# A nanobody against a bleomycin resistance protein

A phenylalanine sits in a loop just past a β-strand of the target, a bleomycin resistance protein from Rhodobacterales, and the starting nanobody closes around it. All structures and outcomes here are computed predictions, not laboratory measurements.

Target sequence: MRLGRATPILRMFDEGKAREFYVDWLQFKVQFEHRFGANMPLYLGLVRDDLELHLSEHHGDTTPGTRVRLAVDGIHAFYDDIASRRYAFLRPGAPQKQEWGEWDLTLTDPFGNKLTFYENMQ

Starting binder: QVQLVESGGGSVQAGGSLRLSCAASGNTLSNYNLGWFRQAPGKEREGVAALFTRIGRTYYADSVKGRFTVSLDNAKNTVYLQMNSLKPEDTALYYCAAVPNNRKVEGGDPGSYDYWGQGTQVTVSA

Numbering runs sequentially along each chain, without an antibody scheme. The phenylalanine is target F36. The binder's CDR3 loop pairs its backbone with the target's E33 to F36 stretch, while CDR2 covers target side chains including Q31, F32, H34, F36, Y43, H58 and D61. Each trial mutates the running best binder and is compared with it.

## CDR3 beside the phenylalanine

Problem 1. Would the G108F variant be a stronger or a weaker candidate for binding the target?

Solution. Much weaker, the prediction says. Binder G108 forms a backbone hydrogen bond with target F36. The new ring packs against F36, but that bond disappears, as does the one between binder V105 and target R35. The bulk probably pries the backbones apart.

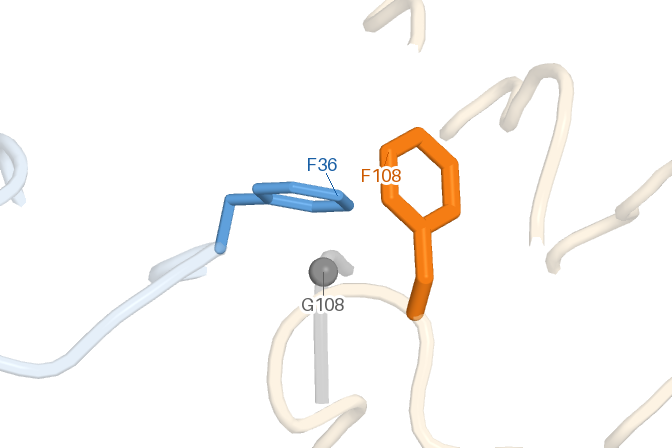
G108F beside target F36, with the old side chain in gray, the new one in orange and target residues in blue. Dashes in these pictures mark polar contacts in a single prediction; the description keeps to bonds found in a majority of the models.

Problem 2. What does G108L do to the binder's predicted affinity?

Solution. It lowers it. Leucine keeps the backbone bond to target F36, so the contacts do not explain the drop. Both substitutions suggest that this position needs glycine's small size or backbone freedom.

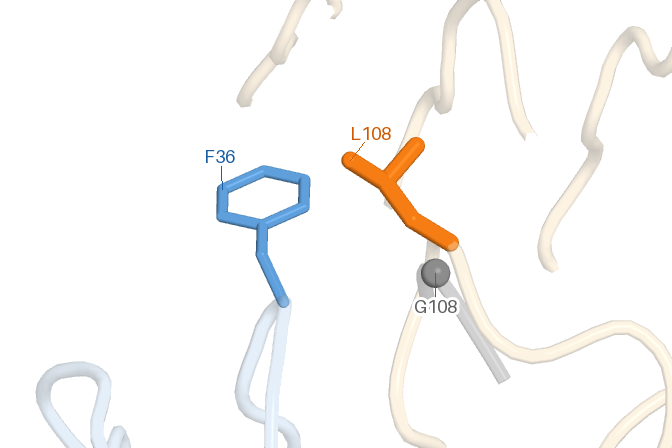
G108L beside target F36.

## The target's strand and its surroundings

Problem 3. Might the R57M variant be expected to bind more poorly?

Solution. Yes, poorer binding is expected. In CDR2, R57 rests on target H58 and forms a salt bridge with target D61. Methionine touches target H34, Y43 and H58, but the extra packing apparently cannot replace the charge pair.

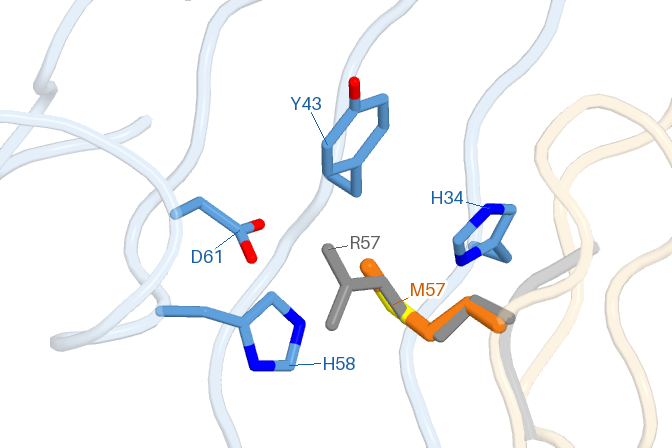
R57M with target H34, Y43, H58 and D61.

Problem 4. Does the V105R variant still hold onto the target as well as before?

Solution. No, its predicted hold is far weaker. In CDR3, V105 packs against target H34 and makes backbone hydrogen bonds to target E33 and R35. Arginine only grazes these residues, and binder K104 ends up near the like charge of target R19. A charged side chain here seems to upset the strand pairing.

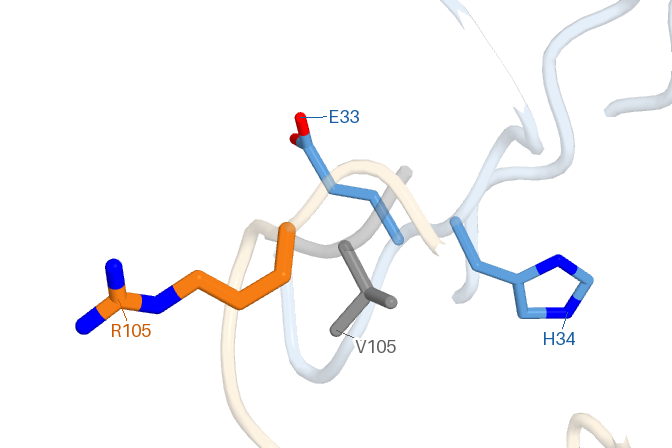
V105R with target E33 and H34.

Problem 5. Would the D109V variant be a stronger or a weaker candidate?

Solution. Neither; it is modelled as about equivalent. Aspartate and valine at this CDR3 position both just brush target F36, so the charge probably matters little. The starting design remains the running best.

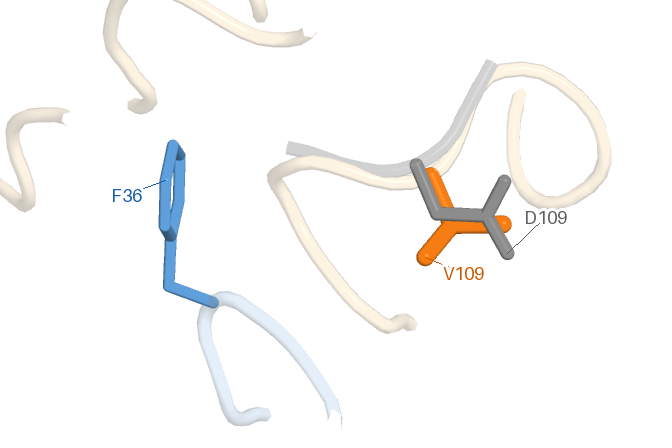
D109V near target F36.

Problem 6. What does I55M do to the computed affinity?

Solution. Nothing meaningful. In CDR2, I55 lies against target H34 and Y43, while methionine keeps only Y43. Either nonpolar side chain seems adequate, and I55 stays.

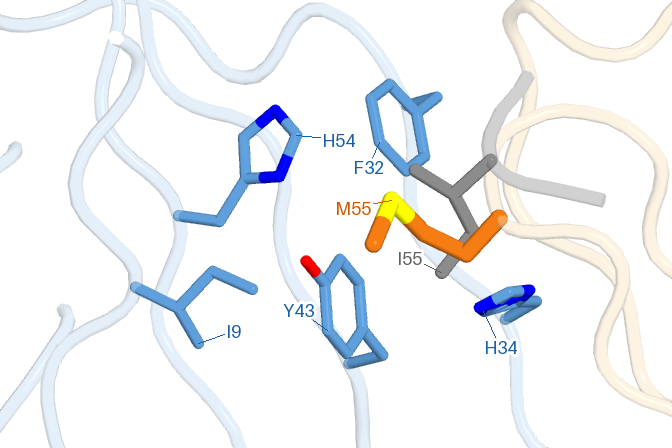
I55M with target I9, F32, H34, Y43 and H54.

## Around the target's loops

Problem 7. Might the E106I variant be expected to bind more poorly?

Solution. No; it should bind better. In CDR3, E106 leans on target R35 and A38 without forming a salt bridge. Isoleucine settles against target G37 instead, where the exposed backbone plausibly suits a nonpolar neighbor. E106I joins the running best.

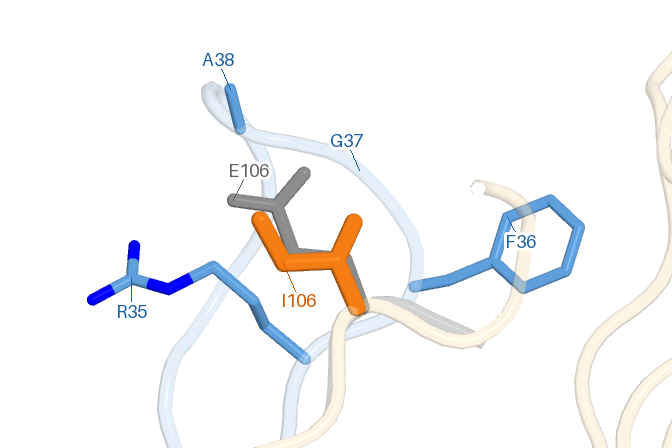
E106I with target R35, F36, G37 and A38.

Problem 8. Does the R57L variant hold on as well as the running best?

Solution. No, it is predicted to hold on far less well. Binder R57 now hydrogen-bonds to target H58 as well as pairing with target D61. Leucine does neither and hardly reaches target H34 or H58. As with methionine, the lost positive charge is a likely cause.

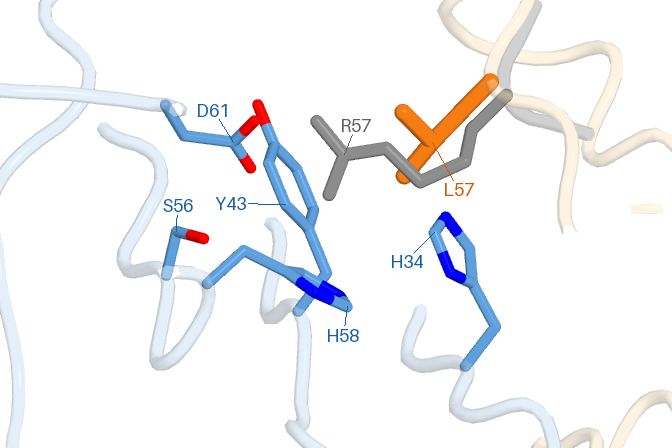
R57L with target H34, Y43, S56, H58 and D61.

Problem 9. Would the A50P variant be a stronger or a weaker candidate?

Solution. Neither, by prediction. Both small side chains at this CDR2 position pack against target F36. Binder V105 loses touch with target H34 at no evident cost, and A50 is kept.

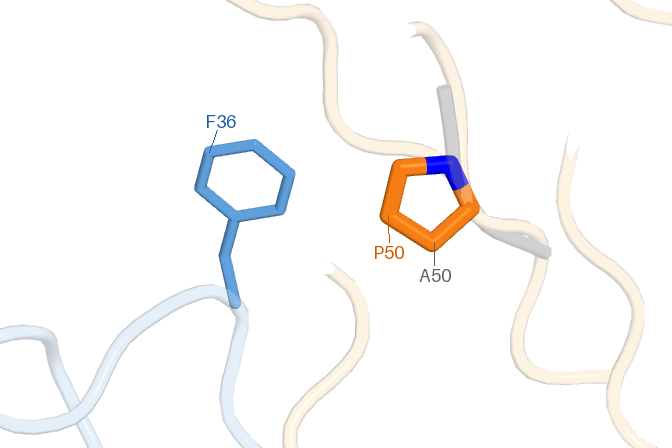
A50P beside target F36.

Problem 10. What does Y59F do to the predicted affinity?

Solution. It lowers it sharply. In CDR2, Y59 packs against target F36, M40 and H58 and hydrogen-bonds to H58. Phenylalanine lacks the hydroxyl and the bond, and the binder shifts. The ring now touches target H34 and Y43 along with F36 and H58, while binder A50 leaves F36. The hydroxyl may help set the ring's position.

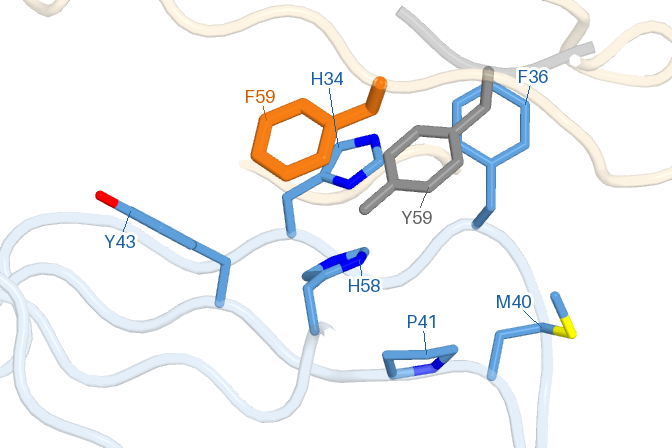
Y59F with target H34, F36, M40, P41, Y43 and H58.

Problem 11. Might the I106L variant be expected to bind more poorly?

Solution. No; binding should be similar. Leucine keeps the contact with target G37 and adds target R35. Nonpolar character seems to matter more than branching, and I106 stays.

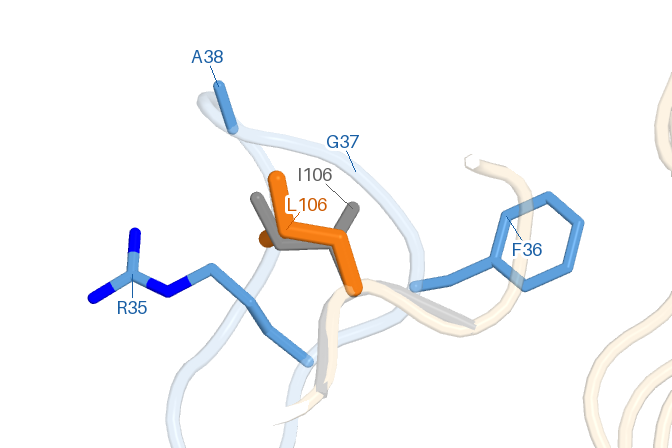
I106L with target R35, F36, G37 and A38.

## CDR2 and CDR3 along the strand

Problem 12. With R54L, V105M and I106L together, does the binder hold on as well as before?

Solution. No, its modelled hold is much weaker. In CDR2, R54 hydrogen-bonds to target Q31 and packs against Q31 and F32; leucine keeps only F32. Binder M105 preserves valine's contacts, and L106 moves from target G37 to R35. Since I106L alone changes little, the lost Q31 bond is a reasonable suspect, but neither R54L nor V105M is tested separately.

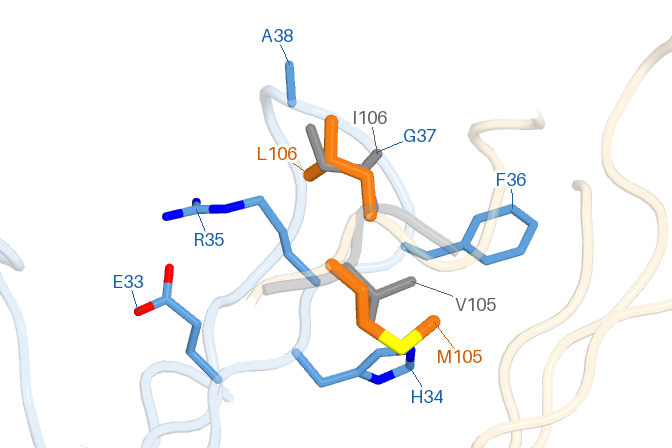
V105M and I106L with target E33, H34, R35, F36, G37 and A38.

Problem 13. Would a variant combining F52I, V99A and V105L be a stronger or a weaker candidate?

Solution. Stronger, it seems from the prediction. In CDR2, F52 covers target H34 and R35, while isoleucine touches only H34. Binder L105 retains the backbone bonds and the H34 packing, and CDR3 position 99 has no lasting target contact before or after. Nearby, binder I55 moves from target H34 to F32, and binder Y59 gains H34. Repacking around that histidine may help, though no single mutation can take the credit. All three are carried forward.

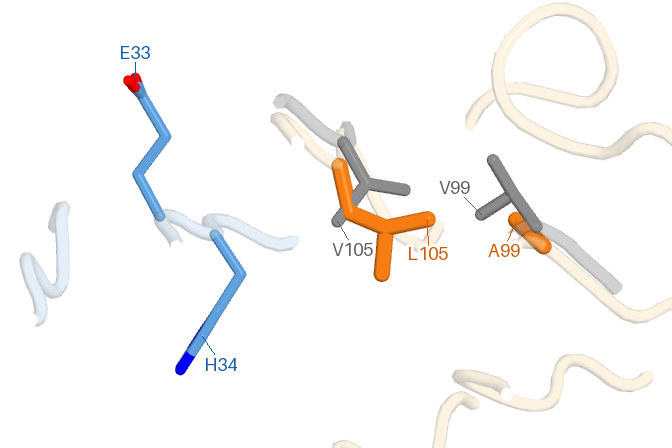
V105L and V99A, with target E33 and H34.

Problem 14. What does G111S do to the computed affinity?

Solution. It raises it. Neither residue at this CDR3 position stays in contact with the target, so the contacts offer no explanation. Serine might steady the loop. G111S joins the running best.

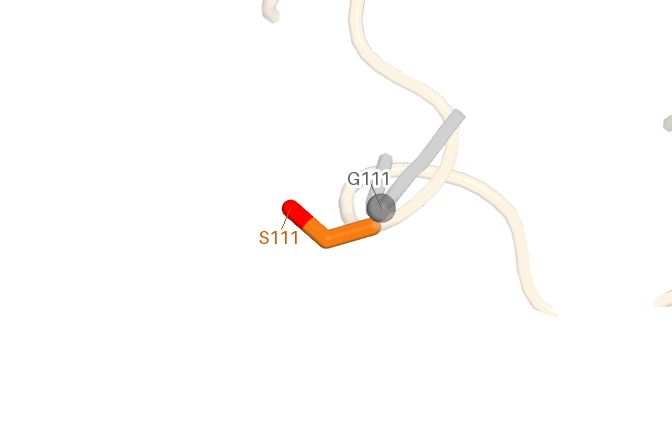
G111S, with no target residue close enough to be drawn.

Problem 15. Might the K104N variant be expected to bind more poorly?

Solution. Yes, much poorer binding is expected. In CDR3, K104 lies against target E33. Asparagine keeps that contact and adds a hydrogen bond, but binder R103 loses its backbone bond to E33 and binder L105 leaves target H34. Lysine's length and positive charge may keep the loop aligned beside the glutamate.

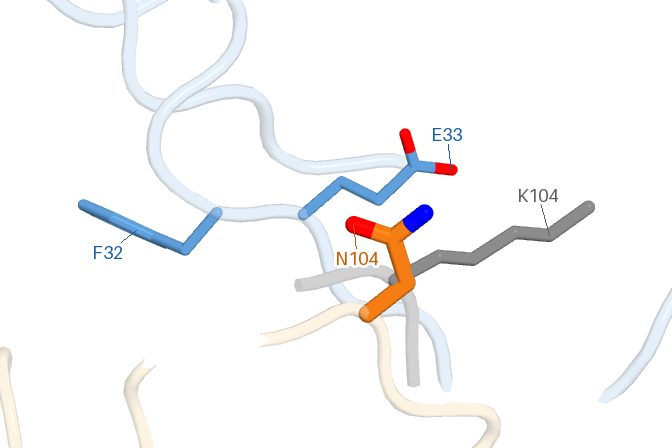
K104N with target F32 and E33.

Problem 16. Does the Y59A variant hold on as well as the running best?

Solution. No, it is predicted to hold on less well. Binder Y59 now spans target H34, F36 and H58, while alanine reaches only F36. Lost packing is the likely cost. The drop is milder than for Y59F, but that comparison uses an earlier design in which tyrosine also hydrogen-bonds to H58.

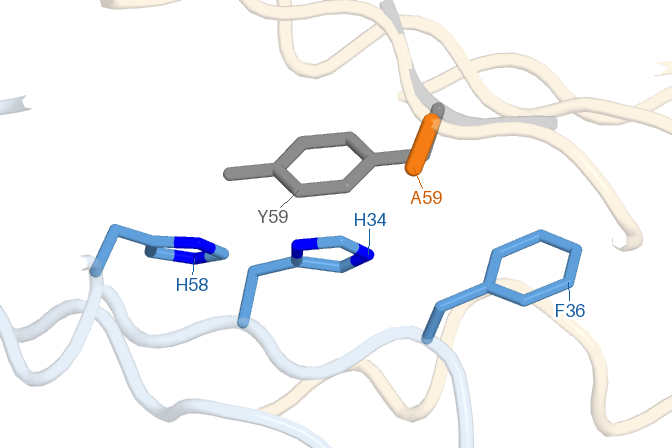
Y59A with target H34, F36 and H58.

## What this target wants

The overall best design carries F52I, V99A, V105L, E106I and G111S. It is predicted to bind far better than the start, with a confidently modelled interface.

Final binder: QVQLVESGGGSVQAGGSLRLSCAASGNTLSNYNLGWFRQAPGKEREGVAALITRIGRTYYADSVKGRFTVSLDNAKNTVYLQMNSLKPEDTALYYCAAAPNNRKLIGGDPSSYDYWGQGTQVTVSA

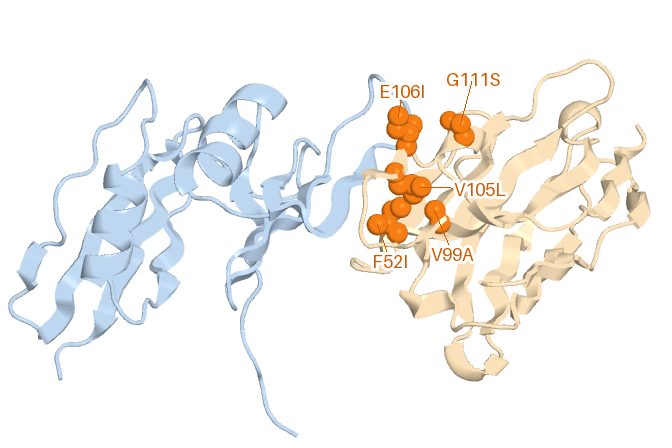
The final complex, with the target in pale blue, the binder in pale orange and side chains that differ from the start as orange spheres.

The predictions favor a CDR3 whose backbone, from position 103 to 108, pairs with target E33 to F36. Along it, they favor lysine at 104, a nonpolar residue such as valine or leucine at 105, isoleucine or leucine at 106, and glycine at 108. Serine at 111 helps without direct contact.

In CDR2, they favor arginine at 57 for target D61 and tyrosine at 59 among target H34, F36 and H58. Arginine at 54, facing target Q31, is worth keeping on less direct evidence. A small residue at binder position 50 and nonpolar ones at 52 and 55 complete the packing.

The changes to avoid, by these predictions, are bulk at 108, arginine at 105, asparagine at 104, a nonpolar residue at 57, and phenylalanine or alanine at 59. New contacts do not appear to make up for disturbed backbone pairing or a lost salt bridge.